Designing a nanobody against a Streptomyces XRE regulator

The target is an XRE family transcriptional regulator from Streptomyces.

Target sequence: MTNHTEFAAWVEKTAVKAGFDVDIPRSGAIGVLGAEIGTTYSTVVRVLAGERVPAYRFWPAWSEALKVPMESFRLEARKALLGEGRS

Starting nanobody, numbered sequentially along the chain: QVQLQESGGGLVQPGGSLRLSCAASGSFIRIAPKGWYRQTPGNQRELVATITSSGRTKYADSLKGRFTISRENAENTVYLQMNSLKPEDTAIYYCKYDVFTRSVREVDYWGQGTQVTVSS

Backbone model:
């Protein structure tokens, strides 16, 4: 399956900017972010790995935790679901 | 099942430069930070530099400005540019990758090492 690498990179960068050091090994930030959203550690890892776009019902929680407008999150998630932006 | 392959080591004169590279292959779902460590006989491995997947870098204090870590956009290769090399930099240089396995476990992998020798 094609990975959602652009979406994953955006999520990681946005999470770091929001104060979640998900790019630091063993910082605990992945777990903290998951708790903030109300999702599992495994789900956050797989989203950051580009294997998964969050389920639609969680988009508001993701946008809030990432401190971005819902519209921004929706745009990025929809781009990922319609395919990678790179060719 | 991740393999790391270092290259670019060798013999160089003081003041010279080398560029080390480390390529990862194998089965993993996410590569987190990548780094370089070095080891001299009788000592523990010491940090040289790390770079996160978001591009944040960290360097050992003693290397101030002489070494630069960088990565490929595809995140499977990391580089160490070593300039103004000194005899004290002689060591085995190891790359290390932190990865998430398919069972979502965080695991450290080390390369086999590449010798850097700075000698006149």
């Amino acid at each position: 399956m094609t990975n959602h690498t652009e979406f994953a990179a955006w999520v990681e960068k946005t999470a770091v900017k929001a104060g979640f050091d998900v790019d630091i090994p063993r910082s605990g930030a992945i777990g903290v972010l998951g708790a903030e959203i109300g999702t599992t550690y495994s789900t956050v890892v797989r989203v950051l790995a580009g294997e998964r776009v969050p389920a639609y019902r969680f988009w508001p929680a993701w946008s809030e935790a990432l401190k971005v407008p819902m519209e921004s999150f929706r745009l990025e998630a929809r781009k990922a679901l319609l395919g990678e932006g790179r060719s | 099942q991740v393999q790391l392959q270092e290259s670019g080591g060798g013999l160089v004169q003081p003041g010279g430069s080398l560029r080390l590279s480390c390529a990862a292959s194998g089965s993993f779902i996410r590569i987190a930070p990548k780094g370089w460590y070095r080891q001299t006989p009788g000592n523990q491995r010491e940090l040289v530099a790390t770079i996160t997947s978001s591009g944040r870098t960290k360097y050992a204090d003693s290397l101030k400005g002489r070494f630069t870590i960088s990565r490929e956009n595809a995140e499977n290769t990391v580089y160490l540019q070593m300039n103004s090399l000194k005899p004290e930099d002689t060591a085995i240089y190891y790359c290390k990758y932190d990865v998430f396995t398919r069972s979502v476990r965080e695991v450290d992998y080390w390369g086999q090492g590449t010798q850097v020798t700075v000698s006149s």

All structures and outcomes here are computed predictions that have not been checked by experiment.

Round 1 makes p.Ser54Gly + p.Asp98Glu + p.Val104Gly in the nanobody. Ser54 hydrogen-bonds to target Glu12 and Asp23, Asp98 rests on target Pro25, and Val104 lies against target Tyr41, Ser42 and Val45. Predicted affinity falls sharply, and no reliable bound arrangement emerges. The glycines may remove useful contacts and loosen two loops at once.

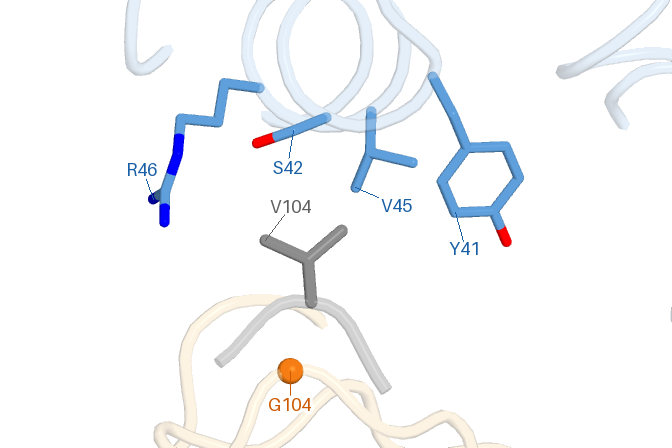
p.Val104Gly overlaid on the baseline pose, with the old residue gray, the new one orange, and target Tyr41, Ser42, Val45 and Arg46 blue. Each close-up shows one of several predicted models, with close polar atoms joined by dashes; only those that persist from model to model count as bonds in the text.

Round 2 tries p.Phe28Asn + p.Ile29Val + p.Val107Glu. Of the original residues, only Ile29 has a steady partner, target Glu51. Predicted binding is far weaker, with no dependable pose. Phe28 and Val107 might support the nanobody's own loops, but the contacts do not settle the cause.

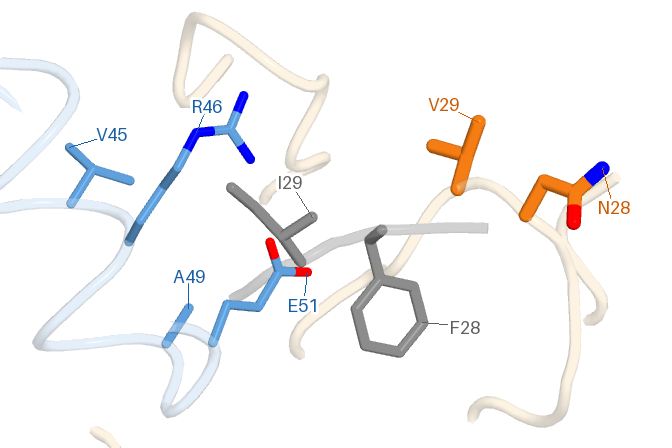
p.Phe28Asn + p.Ile29Val overlaid on the baseline pose near target Ala49 and Glu51.

Round 3 combines p.Ile29Val + p.Arg30Glu + p.Asp98Glu. Ile29 touches target Glu51 and Asp98 target Pro25. Arg30 forms a salt bridge with target Glu12, hydrogen-bonds to the target's Val22 backbone, and leans on its Leu48 and Ala49. The set is expected to reduce affinity greatly. The pose is unresolved, but a glutamate facing target Glu12 would plausibly turn attraction into repulsion.

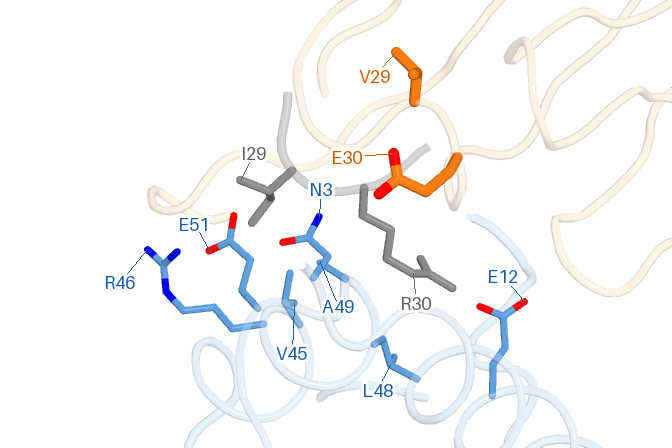
p.Ile29Val + p.Arg30Glu overlaid on the baseline pose near target Glu12, Leu48, Ala49 and Glu51.

Round 4 makes p.Ser53Leu, replacing a hydrogen-bond partner of target Glu12. Predicted affinity is about the same, so the starting design remains the baseline. Leucine now rests against that glutamate, perhaps making up for the lost bond.

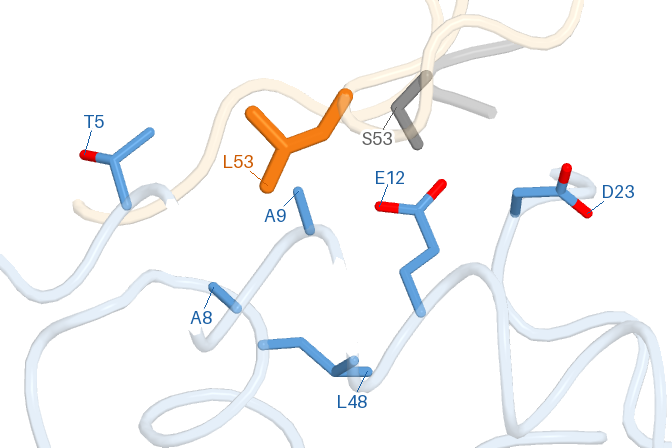
p.Ser53Leu beside target Glu12 and Asp23.

Round 5 tests p.Asp98Ile + p.Phe100Gly + p.Val104Tyr, all in CDR3, the third binding loop. Asp98 meets target Pro25, Phe100 covers target Ile30 and Val45, and Val104 sits on the target helix bearing Tyr41. Predicted binding is much weaker, and the nanobody's placement is uncertain. Losing the phenyl ring may uncover a hydrophobic patch, while tyrosine may crowd the helix.

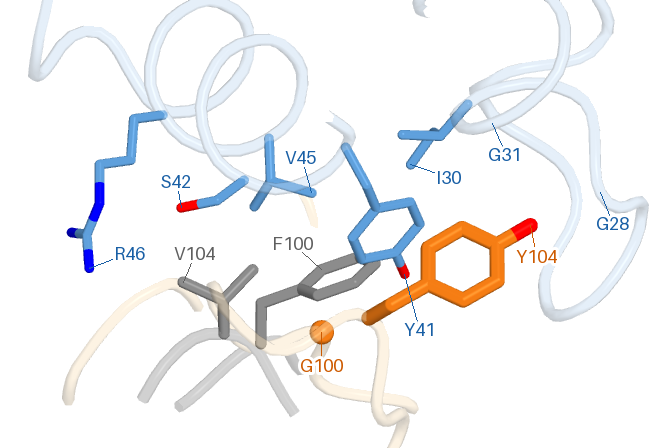
p.Phe100Gly + p.Val104Tyr overlaid on the baseline pose near target Ile30, Tyr41 and Val45.

Round 6 makes p.Arg56Tyr in CDR2, where arginine forms salt bridges with target Asp21 and Asp23. The change is predicted to impair binding. No clear pose results, probably because neutral tyrosine cannot pair with the charges on this acidic loop.

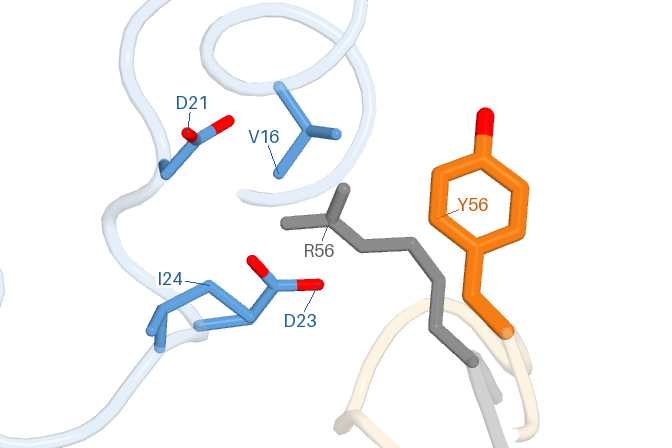
p.Arg56Tyr beside target Asp21 and Asp23.

Round 7 brings p.Ser53His + p.Arg56His + p.Val104Ile. Ser53 bonds to target Glu12, Arg56 pairs with the target's aspartates, and Val104 touches target Tyr41, Ser42 and Val45. Predicted affinity rises, and all three changes enter the baseline.

Ile104 keeps valine's partners and also reaches target Arg46. His53 lies against target Asp23 and Pro25, with a hydrogen bond between its backbone and the aspartate's, while His56 only grazes that aspartate. Nanobody Lys34 takes over from Pro33 against target Pro25, and nanobody Ser54 and Arg102 lose backbone hydrogen bonds. Better packing may outweigh the lost polar contacts, though no single change can be credited.

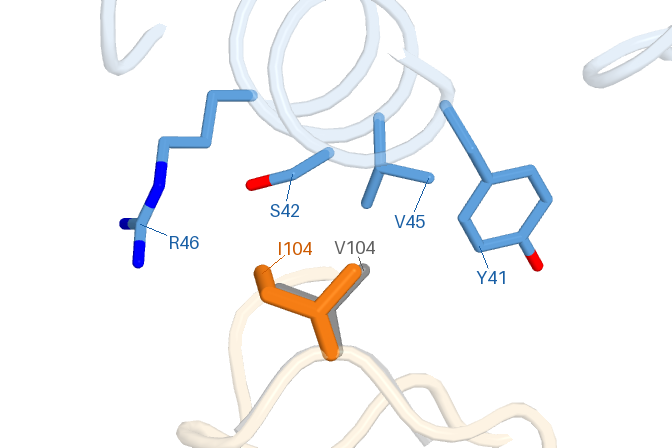
p.Val104Ile beside target Tyr41, Ser42, Val45 and Arg46.

Round 8 applies p.Ala32Ile + p.His53Ser + p.His56Arg. Ala32 has no steady contact, His53 lies on target Asp23 and Pro25, and His56 brushes target Asp23. Predicted affinity falls steeply, leaving no trustworthy pose. Since two changes restore starting residues, Ile32 may fit poorly among these particular neighbors.

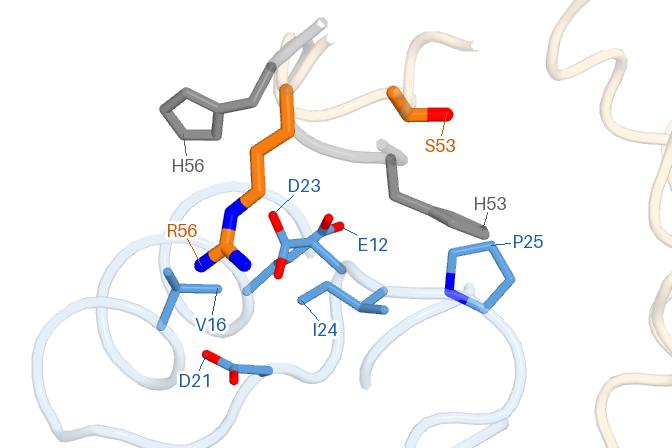
p.His53Ser + p.His56Arg overlaid on the baseline pose near target Glu12, Asp21, Asp23 and Pro25.

Round 9 makes p.Pro33Lys in CDR1, where the baseline's proline has no lasting target contact. This is predicted to impair binding severely. No reliable pose is available to explain why, though replacing a rigid proline could reshape the loop in a way the surrounding residues do not accommodate.

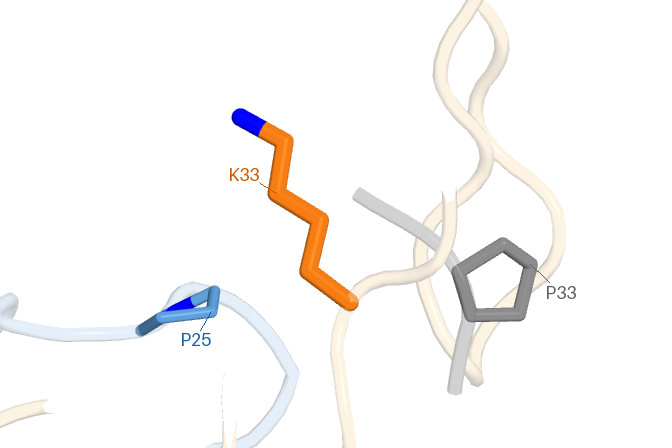
p.Pro33Lys beside target Pro25.

Round 10 joins p.Ala32Ile + p.Pro33Lys + p.His53Ser. Neither Ala32 nor Pro33 steadily touches the target, while His53 contacts its Asp23 and Pro25. Predicted binding is stronger, and this becomes the baseline.

Ile32 now covers target Asp23 and Pro25, and Lys33 also meets that proline. Ser53 and the backbone of neighboring Ser54 regain hydrogen bonds to target Glu12, and nanobody Asp98 gains a salt bridge with target Arg26, although some packing elsewhere is lost. Ile32 may take over the role of His53, leaving serine to serve the glutamate. Each change has already appeared in a poorer design, so their value seems to depend on the combination.

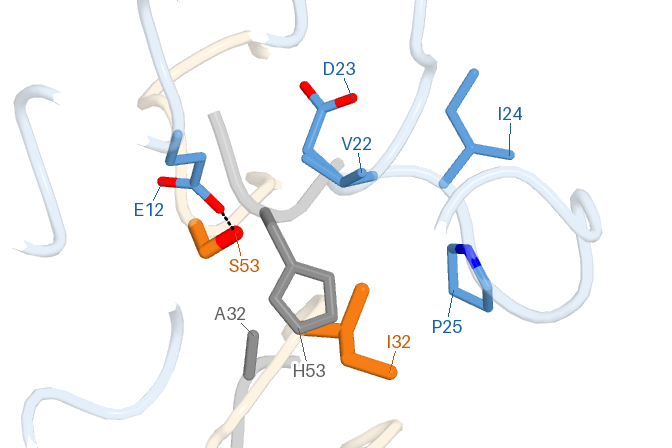
p.Ala32Ile + p.His53Ser beside target Glu12, Asp23 and Pro25.

Round 11 tries p.Ile29Val + p.Ile32Tyr + p.His56Arg. Ile29 touches target Ala49 and Glu51, Ile32 covers target Asp23 and Pro25, and His56 hydrogen-bonds to target Asp23. Predicted affinity falls. Arg56 recovers its salt bridges, but Val29 only skims the surface, Tyr32 keeps just the proline contact, and nanobody Asp98 and Glu106 lose bonds to target Arg26. A poorer CDR1 fit may outweigh the restored charge pairing.

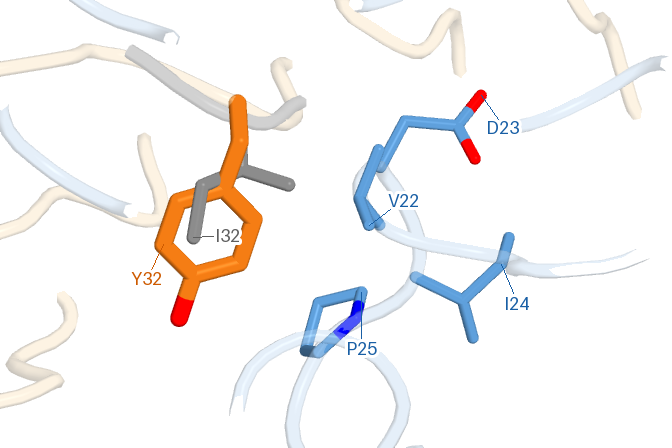
p.Ile32Tyr beside target Asp23 and Pro25.

Round 12 makes p.Ser54Gly + p.Lys58Glu + p.Ile104Gly. Ser54 bonds to target Glu12 and Asp23, Lys58 has no steady partner, and Ile104 lies on target Tyr41, Val45 and Arg46. The trio is expected to reduce affinity substantially. No settled pose emerges. As in round 1, glycines at 54 and 104 probably sacrifice bonding and packing, and the charge reversal could add to the cost.

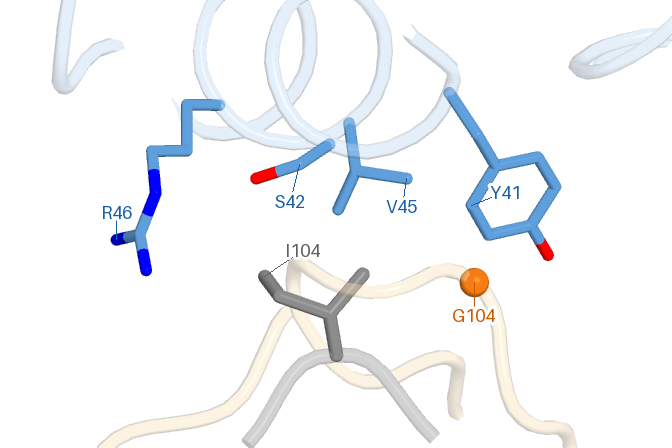
p.Ile104Gly overlaid on the baseline pose near target Tyr41, Val45 and Arg46.

Round 13 combines p.Ile32Tyr + p.Ser54Gly + p.Val107Glu. Ile32 rests on target Asp23 and Pro25, Ser54 links target Glu12 and Asp23, and Val107 just reaches target Arg26. Predicted binding is far weaker, with the arrangement uncertain. Losing serine's hydroxyl may matter, but none of these changes is tested alone.

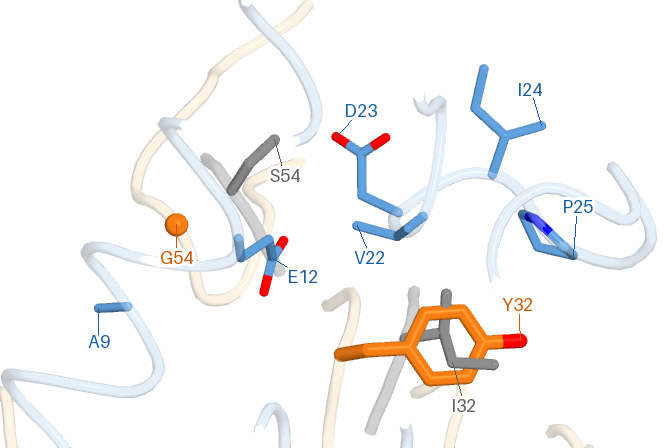
p.Ile32Tyr + p.Ser54Gly beside target Glu12, Asp23 and Pro25.

Round 14 tests p.Ile29Lys + p.Ser53Lys + p.Arg102Ala. Ile29 touches target Ala49 and Glu51, Ser53 bonds to target Glu12, and Arg102 forms a salt bridge with target Glu51. Predicted affinity falls a long way, and no pose is convincing. Placing lysines near glutamates is apparently not enough: their long chains may fit badly, and alanine gives up an existing charge pair.

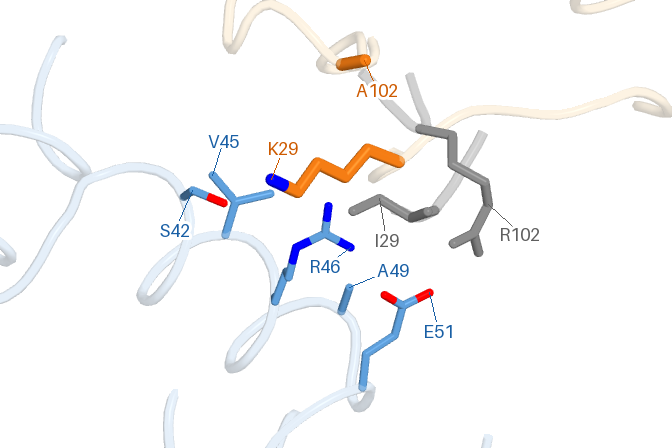
p.Ile29Lys + p.Arg102Ala overlaid on the baseline pose near target Arg46, Ala49 and Glu51.

Round 15 applies p.Ser53Arg + p.Phe100Tyr + p.Ile104Met. Ser53 bonds to target Glu12, Phe100 covers target Ile30, Tyr41 and Val45, and Ile104 meets target Tyr41, Val45 and Arg46. The set is predicted to impair binding heavily. The pose is unclear, but all three replacements are longer and may crowd the interface, and tyrosine brings a hydroxyl to a largely nonpolar patch.

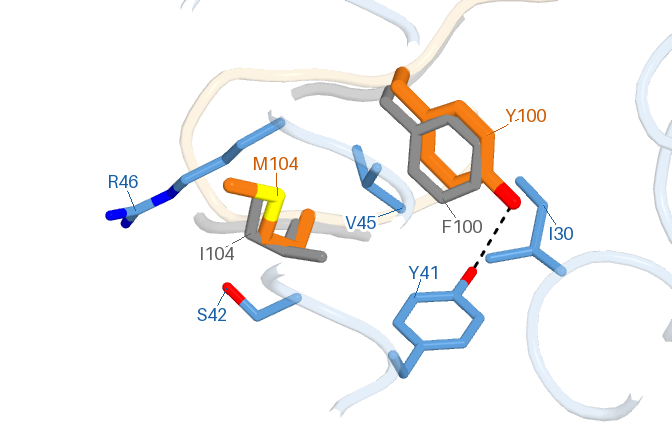
p.Phe100Tyr + p.Ile104Met beside target Ile30, Tyr41 and Val45.

Round 16 makes p.Ile104Val, trimming the side chain that touches target Tyr41, Val45 and Arg46. Predicted binding is essentially unchanged, and the baseline keeps isoleucine. Valine loses the contact with target Arg46, which gains a backbone hydrogen bond from nanobody Arg102. Either branched side chain seems to suit this spot.

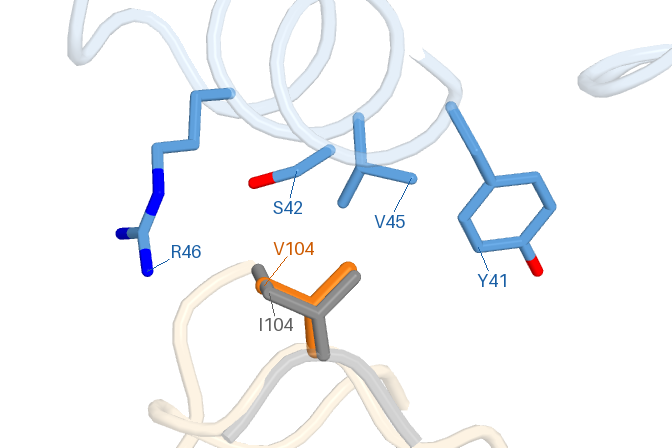
p.Ile104Val beside target Tyr41, Ser42, Val45 and Arg46.

Round 17 makes p.His56Arg, replacing a hydrogen-bond partner of target Asp23. The change is expected to enhance affinity and is kept. Arginine forms salt bridges with target Asp21 and Asp23 and lies along target Ile24, although nanobody Glu106 loses some contact with target Pro25 and Arg26. Its reach and dependable positive charge likely suit the acidic loop better than histidine or tyrosine. This also points to the CDR1 changes as the trouble in round 11.

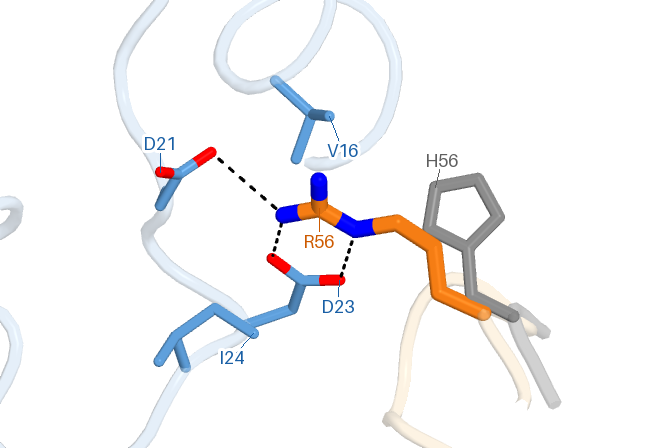
p.His56Arg beside target Asp21, Asp23 and Ile24.

The round 17 design is the best overall, with far stronger predicted binding than the starting nanobody. Its net changes are p.Ala32Ile + p.Pro33Lys + p.Val104Ile.

Final sequence: QVQLQESGGGLVQPGGSLRLSCAASGSFIRIIKKGWYRQTPGNQRELVATITSSGRTKYADSLKGRFTISRENAENTVYLQMNSLKPEDTAIYYCKYDVFTRSIREVDYWGQGTQVTVSS

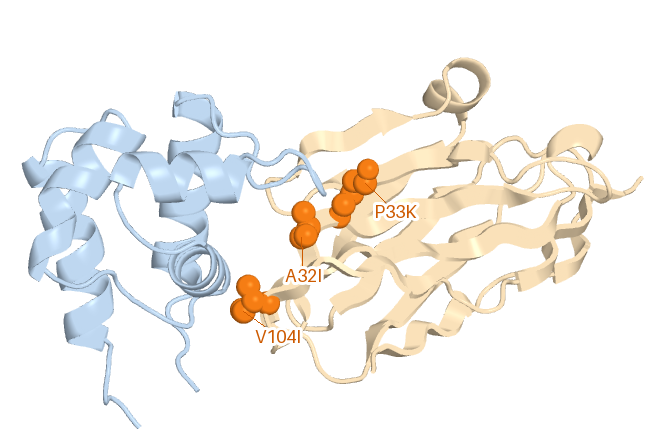
The final complex, with the target pale blue, the nanobody pale orange, and side chains that differ from the start as orange spheres.

The predictions favor a binder that meets this target's acidic residues with well-placed arginines: Arg30 for target Glu12, Arg56 for target Asp21 and Asp23, and Arg102 for target Glu51. Only Arg56 is supported by single changes. Small hydroxyl side chains at nanobody positions 52 to 54 add hydrogen bonds, though 53 also tolerates leucine, and the nanobody's acidic Asp98 and Glu106 engage target Arg26.

For packing, the predictions favor Ile29 near target Ala49, Phe100 over target Ile30, Tyr41 and Val45, and isoleucine or valine at nanobody position 104. Around target Pro25, they favor nanobody Ile32 and Lys33 together, with Ser53 alongside. The round 8 design lacks only Lys33 relative to the final one and has much weaker predicted binding, yet that same lysine fares badly when introduced alone in round 9.

The predictions argue against splitting that pair or putting a neutral ring at nanobody position 56. More tentatively, since these changes come in groups, they disfavor glycine at 54, 100 or 104, an acid at 30 or 107, valine or lysine at 29, tyrosine at 32, and longer side chains at 100 and 104.